# A nanobody against a HicB antitoxin, side chain by side chain

One valine on a target helix sat amid side chains from all three binding loops of the starting nanobody. Beside that helix, the edge of a β-sheet offered backbone hydrogen bonds. The target was a type II toxin-antitoxin system HicB family antitoxin from an Omnitrophica bacterium, possibly just one domain of it. All structures and binding effects described here came from computation, not experiment.

Target: MPNTIEIDGFEAAINYDSDLKMFRGEFLGMNGGVDFYARDSEDLEKEALLSLKVFFQMCQEDGVKPQKTD

Starting nanobody: QVQLQESGGGLVQPGGSLRLSCAASGSISNFSAMGWYRQAPGKQRELVAAIVGEGNKLYADSVKGRFTISRDNAKNTVYLQMNSLKPEDTAVYYCTARDLGLGVVYWGQGTQVTVSS

Predicted structure:
């Protein structure tokens, strides 16, 4: 399978961005695009959690669900 | 005090492009996120795009693949490149800056984008 990881109960697909020389993650099933970038595995979770935190806070403020329904 | 100044809005035909800019000034030194919301008449304000942390990006599904958010190296200016514009993109676009530690969100006055056939 392509690389996927679970962060705080949410699944993200991981790919390498050769232009930036970084891994790029994107959360699946979100009501929007939510990505993160990291140089190594230690930073992946940190950056993913930051992106989730901001996204969920914005969704809460807007009164929308962060994950897609169907 | 933090002030956000948007520029770059205007009238454009469908399929066209615009580039919005937002410069932040004032006493705040770091933002956890900067980005753009938009509001069309009679609709709720919605997220368009944001840059988070060191360069993580958020996009609404409706603009993903068409809009690109970027930030200059000074960290206080963000840009929204809007391509393949549709009439549905017509709205007032608001710049935002977010400090997660303080729980504060700053808003610009907005810039009008009109996509007219």
């Amino acid at each position: 399978m392509p690389n996927t990881i679970e962060i705080d109960g949410f699944e993200a697909a991981i790919n390498y961005d050769s232009d930036l020389k970084m891994f790029r993650g994107e959360f699946l099933g979100m009501n929007g695009g939510v990505d993160f970038y990291a140089r190594d595995s230690e930073d992946l979770e940190k950056e993913a959690l930051l992106s989730l935190k901001v996204f969920f806070q914005m969704c809460q403020e807007d009164g929308v669900k962060p994950q897609k329904t169907d | 005090q933090v002030q956000l100044q948007e520029s770059g809005g205007g009238l454009v035909q469908p399929g066209g492009s615009l580039r919005l800019s937002c410069a932040a000034s004032g006493s705040i030194s770091n933002f956890s996120a900067m980005g753009w919301y938009r509001q069309a008449p009679g609709k709720q304000r919605e997220l368009v795009a944001a840059i988070v942390g060191e360069g993580n990006k958020l996009y609404a599904d409706s603009v993903k693949g068409r809009f690109t958010i970027s930030r200059d190296n000074a960290k206080n200016t963000v840009y929204l490149q809007m391509n393949s514009l549709k009439p549905e993109d017509t709205a007032v676009y608001y710049c935002t800056a977010r400090d997660l530690g303080l729980g504060v969100v700053y808003w610009g006055q907005g810039t009008q984008v009109t996509v007219s056939s």

Numbering runs sequentially along each chain, without an antibody scheme. Target residues are labelled as such; all others are the nanobody's.

## Where CDR2 meets helix and sheet

The first mutant put isoleucine in place of Leu58 and ranked far higher, becoming the current lead. Leucine had packed against target Val34, Val54 and Phe55; isoleucine kept the last two. Framework residues Tyr37 and Arg45 gained hydrogen bonds to target Glu61, while Arg98 left target Met58. The β-branched side chain may have seated the nanobody better, though the contacts hardly explain so large a gain.

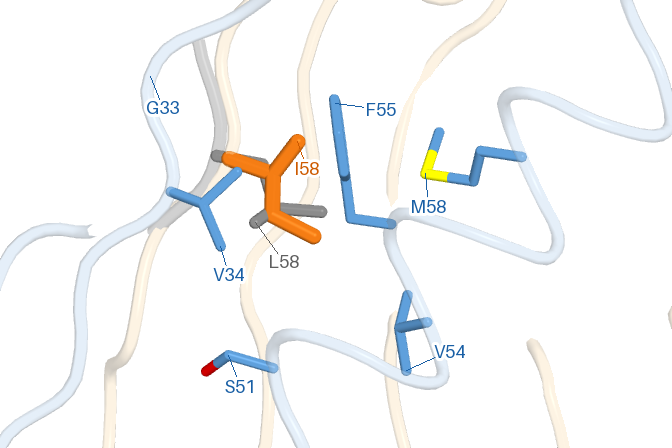
Isoleucine in place of Leu58 near target Val34, Val54 and Phe55, with the old side chain gray, the new one orange and the target blue. Throughout, dashed lines are the polar contacts of just the one model drawn; the text follows the consensus of the predictions, so the two can differ.

Threonine in place of Ser32, aspartate in place of Gly53 and phenylalanine in place of Tyr59 together improved predicted binding, and all three were carried forward. Asp53 packed on target Leu50, which glycine had only grazed, despite approaching the like charge of target Glu47. Thr32 made glancing contacts, and Phe59 kept the backbone hydrogen bond to target Gly33. No single substitution could be credited.

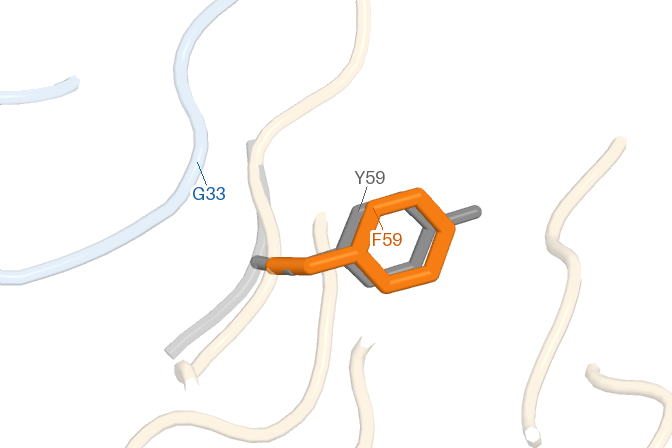
Phenylalanine in place of Tyr59, beside target Gly33.

With tyrosine in place of both Asp53 and Arg98, the modelled interface deteriorated. Tyr53 still lay against target Leu50, and Tyr98 packed along the helix. But arginine's salt bridge to target Glu61 and hydrogen bond to target Gln57 were gone, and the extra packing may not have repaid that loss.

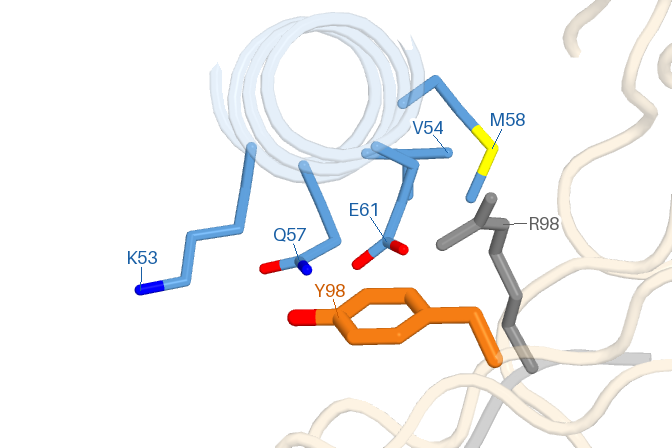
Tyrosine in place of Arg98, with target Val54, Gln57, Met58 and Glu61.

Glutamate in place of Asp53 and leucine in place of Gly55 scored above the current lead and replaced it. Glu53 made the same contacts as aspartate. Leu55 packed on target Met22 and Tyr37, where glycine had barely reached the sheet, so covering that hydrophobic patch was the likelier source of the gain.

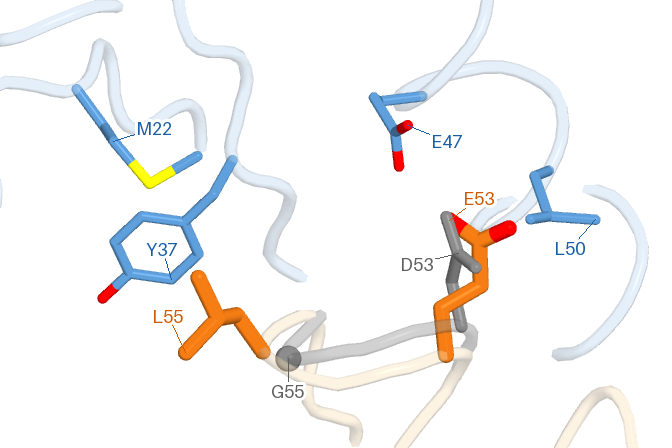
Glutamate in place of Asp53 and leucine in place of Gly55, with target Met22, Tyr37, Glu47 and Leu50.

## Along the helix face

Leucine in place of Glu53, tyrosine in place of Ile58 and tryptophan in place of Arg98 ranked far lower. No reliable binding pose emerged. In the current lead, Ile58 nestled among target Val34, Val54 and Phe55, so a ring may have been too bulky there; the mutant also lacked the arginine for the salt bridge.

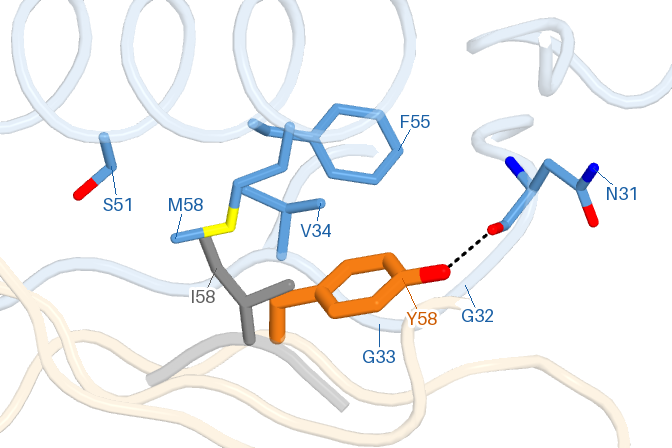
Tyrosine in place of Ile58, near target Val34, Phe55 and Met58.

The next mutant carried aspartate in place of Ala33 and tyrosine in place of both Phe59 and Leu100, and it underperformed in silico. Asp33 brought a charge close to hydrophobic target Val54 and Met58, plausibly a poor match. Tyr100 kept leucine's contact with target Val54 but exchanged target Lys53 for Gln57. Tyr59 preserved the backbone bond.

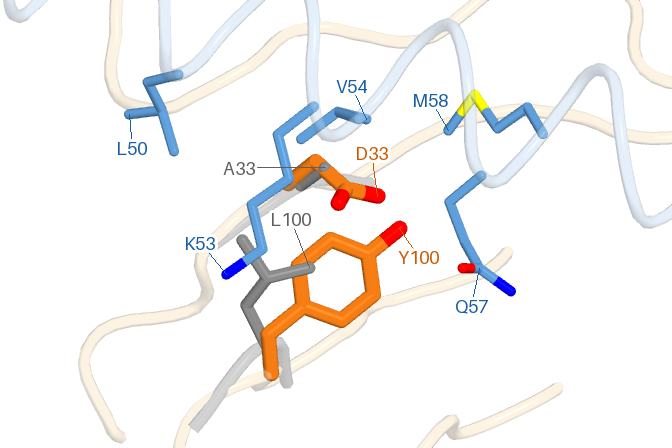
Tyrosine in place of Leu100 and aspartate in place of Ala33, with target Lys53, Val54, Gln57 and Met58.

Predicted binding was reduced by valine in place of Leu55, asparagine in place of Lys57 and glutamine in place of Leu100. Asn57 retained the backbone bonds to target Asp35. However, the shorter Val55 no longer reached target Met22, and polar Gln100 let go of the helix, suggesting that lost packing was the cost.

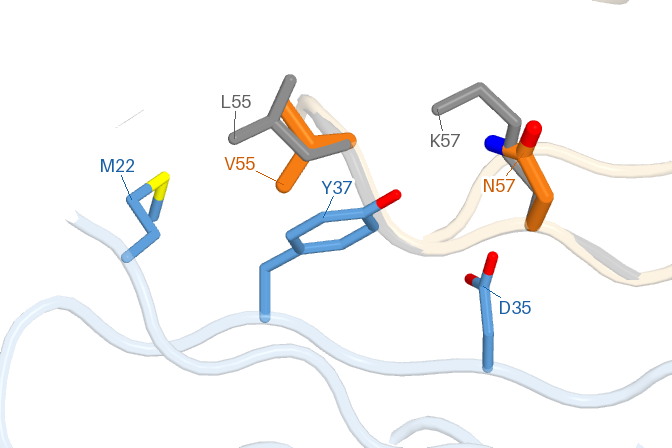
Asparagine in place of Lys57 and valine in place of Leu55, with target Met22, Asp35 and Tyr37.

## The CDR2 turn and its neighbours

Proline in place of Glu53 with glutamine in place of Asn56 scored far below the current lead. The complex could not be modelled with confidence. Asn56 had packed on target Phe36 and hydrogen-bonded to target Glu47, Ser51 and the backbone of target Tyr37. A longer amide might have missed those partners, or proline might have distorted the turn.

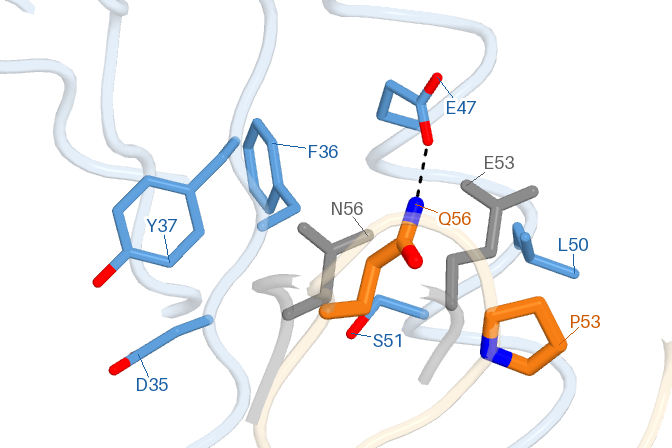
Glutamine in place of Asn56 and proline in place of Glu53, with target Phe36, Tyr37, Glu47 and Ser51.

A mutant with arginine in place of Asn30, threonine in place of Lys57 and asparagine in place of Gly103 ranked lower. Arg30 found no lasting partner, Asn103 brushed target Gln57, and Thr57 added a hydrogen bond to target Asp35. Framework Tyr37 lost its hydrogen bond to target Asp62, but the contacts gave no clear explanation.

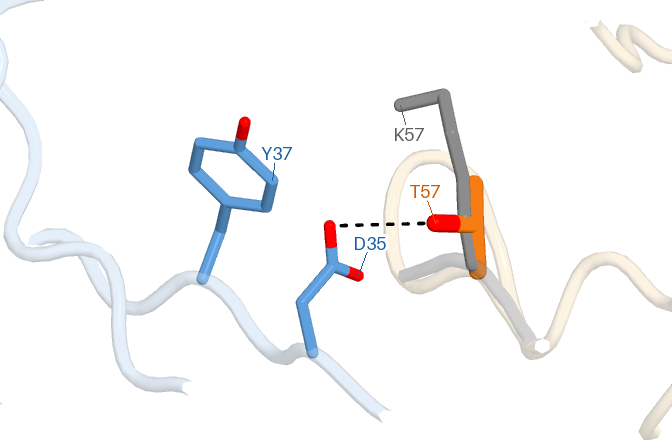
Threonine in place of Lys57, beside target Asp35 and Tyr37.

Lysine in place of Ala33 and isoleucine in place of Val52 made the modelled interface deteriorate sharply. Both touched more of the helix: Lys33 packed on target Val54, and Ile52 added target Ser51. Meanwhile, Ile58 lost target Val34 and framework Tyr37 lost its bond and packing with target Asp62. The extra bulk may have nudged the nanobody out of position.

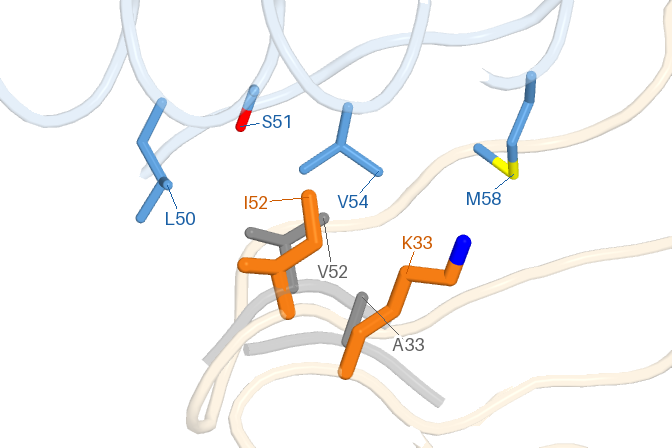
Isoleucine in place of Val52 and lysine in place of Ala33, with target Leu50, Ser51, Val54 and Met58.

## The sheet surface and the adjoining helix

Arginine in place of Leu55 left predicted binding essentially unchanged, and leucine stayed. Arginine packed on the same target Met22 and Tyr37, its long hydrocarbon stem presumably standing in for leucine.

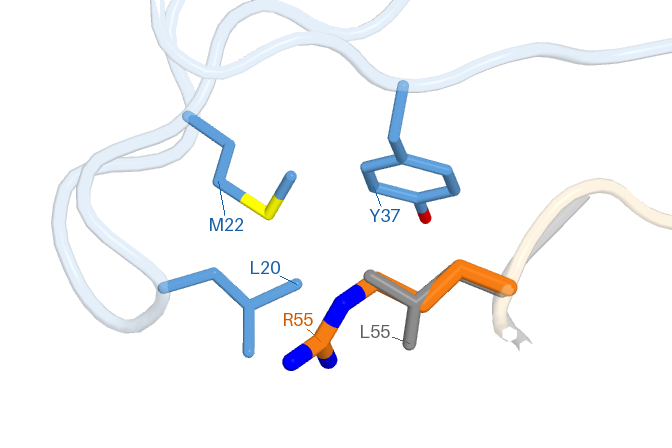
Arginine in place of Leu55, with target Leu20, Met22 and Tyr37.

Phenylalanine in place of Leu55 and glutamine in place of Phe59 ranked about level with the current lead, which was retained. The ring at 55 extended the packing to target Leu20 without a net gain. Gln59 still bonded to target Gly33, a backbone interaction that needs no particular side chain.

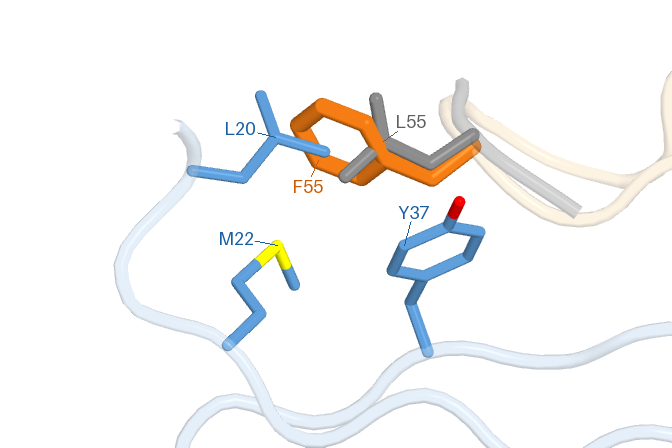
Phenylalanine in place of Leu55, with target Leu20, Met22 and Tyr37.

With arginine in place of Ala50 and alanine in place of Arg98, predicted binding fell steeply. No dependable pose was found. Both original residues had packed on target Met58, so the pair probably crowded a tight spot while removing the side chain that paired with target Glu61.

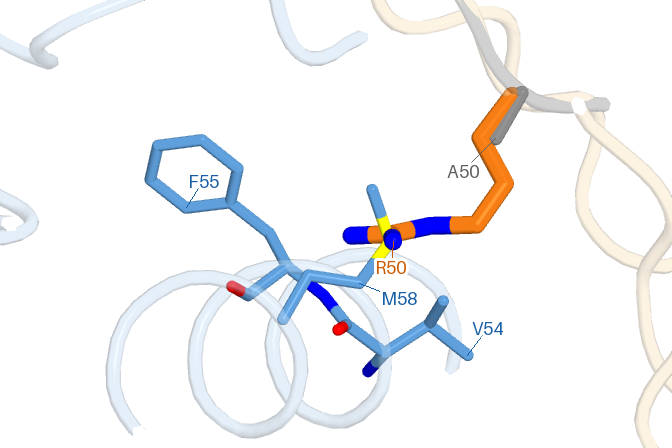
Arginine in place of Ala50, laid onto the earlier design's pose, with target Val54, Phe55 and Met58.

Tyrosine in place of Leu55 and histidine in place of Phe59 scored about the same as the current lead and were not adopted. Tyr55 covered target Met22 and Tyr37, and His59 kept the backbone bond, so both positions appeared tolerant.

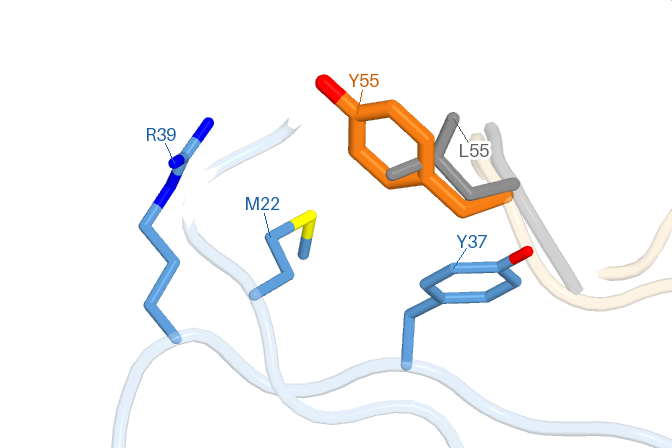
Tyrosine in place of Leu55, with target Met22, Tyr37 and Arg39.

## Around target Asp35 and Glu47

Aspartate in place of Asn56, serine in place of Lys57 and proline in place of Leu100 underperformed badly in silico. Asp56 lost the hydrogen bonds to target Glu47 and Ser51 and set a negative charge beside that glutamate. Ser57 kept only the backbone pairing with target Asp35, and Pro100 fell away from the helix. Any of these could have contributed.

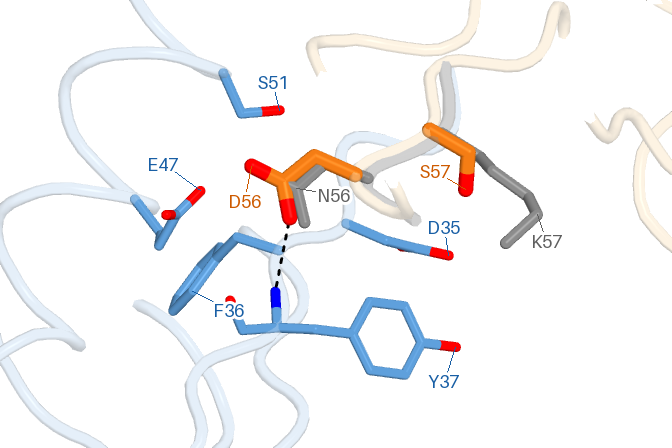
Aspartate in place of Asn56 and serine in place of Lys57, with target Asp35, Phe36, Glu47 and Ser51.

Restoring glycine in place of Leu55 ranked lower. Contact with target Met22 vanished, target Tyr37 was only grazed, and Glu53 slipped off target Leu50. This lone substitution supported the idea that leucine had driven the earlier gain.

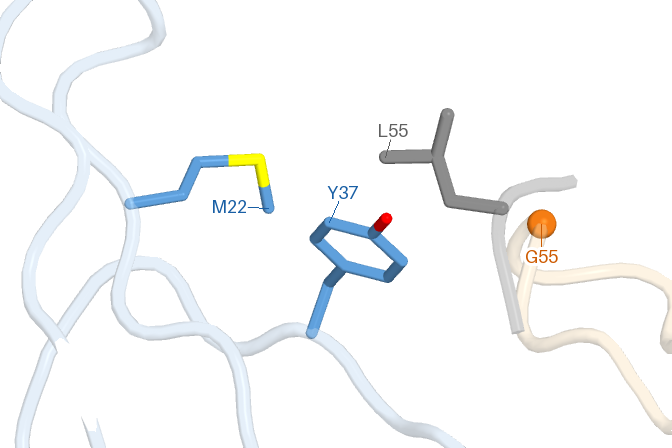
Glycine in place of Leu55, with target Met22 and Tyr37.

Valine in place of Glu53, isoleucine in place of Lys57 and tyrosine in place of Phe59 reduced predicted binding. The backbone bonds at 57 and 59 survived, but Val53 scarcely reached target Leu50 and Ile58 lost target Val34. Removing the like charge near target Glu47 apparently did not compensate.

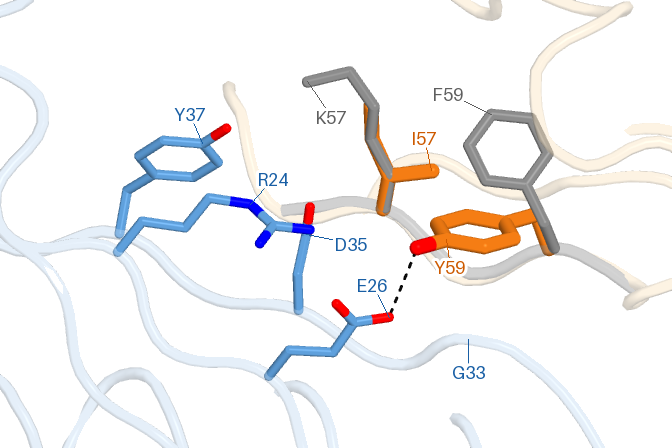
Isoleucine in place of Lys57 and tyrosine in place of Phe59, with target Glu26, Gly33 and Asp35.

Arginine in place of Asn56, on its own, scored far below the current lead. It formed a salt bridge with target Glu47 and kept a bond to target Ser51, but abandoned target Phe36 and the backbone of target Tyr37. Val52 and Glu53 also lost their packing on target Leu50. Although new salt bridges appeared elsewhere too, arginine seemed too long for the niche between sheet and helix.

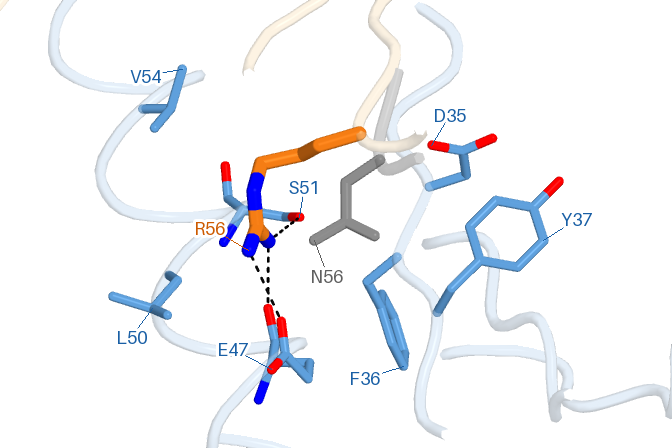
Arginine in place of Asn56, with target Phe36, Tyr37, Glu47, Leu50 and Ser51.

Lysine in place of Glu53, valine in place of Leu55 and glycine in place of Arg98 ranked far lower. Lys53 turned the like-charge contact with target Glu47 into a salt bridge. Yet Val55 missed target Met22 and Gly98 held neither target Met58 nor Glu61, losses that probably outweighed it.

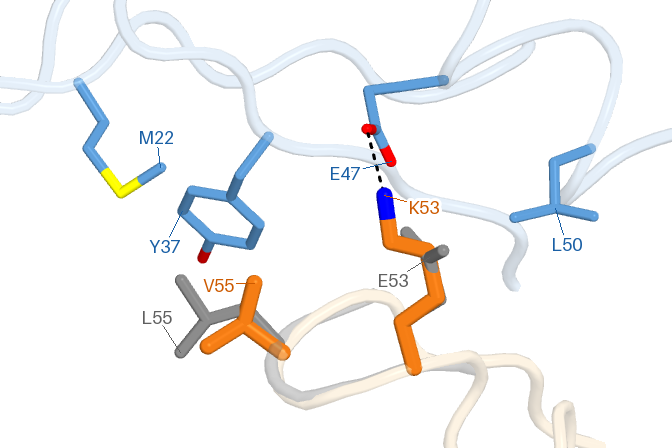
Lysine in place of Glu53 and valine in place of Leu55, with target Met22, Tyr37, Glu47 and Leu50.

## What this target wants

The best design was the fourth mutant, carrying Thr32, Glu53, Leu55, Ile58 and Phe59. It ranked far above the start, with a confidently predicted interface.

Final nanobody: QVQLQESGGGLVQPGGSLRLSCAASGSISNFTAMGWYRQAPGKQRELVAAIVEELNKIFADSVKGRFTISRDNAKNTVYLQMNSLKPEDTAVYYCTARDLGLGVVYWGQGTQVTVSS

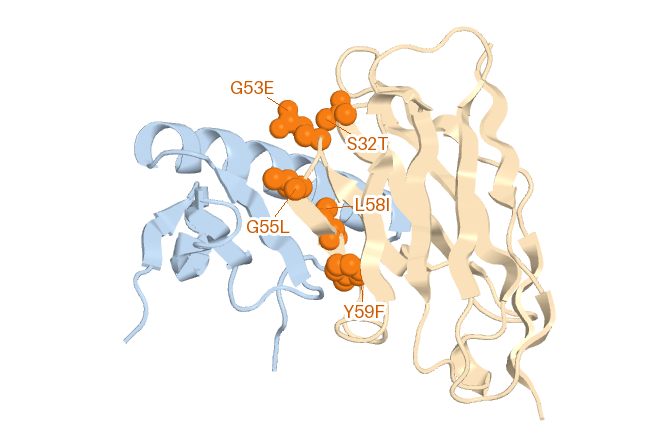
The final complex, with the target pale blue, the nanobody pale orange and side chains that differ from the start as orange spheres.

The predictions favored compact hydrophobic residues against the helix: above all isoleucine at 58, on target Val34, Val54 and Phe55, alongside Ala50, Val52 and Leu100. They favored asparagine at 56, bridging sheet and helix, and a side chain at 55 large enough to cover target Met22 and Tyr37, whether leucine, arginine or an aromatic.

Positions 57 and 59 gripped the sheet edge through their backbones. Position 59 seemed permissive, whereas every mutant replacing Lys57 ranked lower, always with other substitutions present. The same caveat applied to Arg98, which paired with target Glu61. Framework salt bridges, from Asp61 to target Lys68 and Lys64 to target Glu26, completed the rim.

The predictions argued against replacing Asn56 or stripping position 55 and, less directly, against bulk or charge at 33, 50 and 52, a ring at 58, or loss of Leu100. New salt bridges to target Glu47 did not rescue mutants that gave up close packing.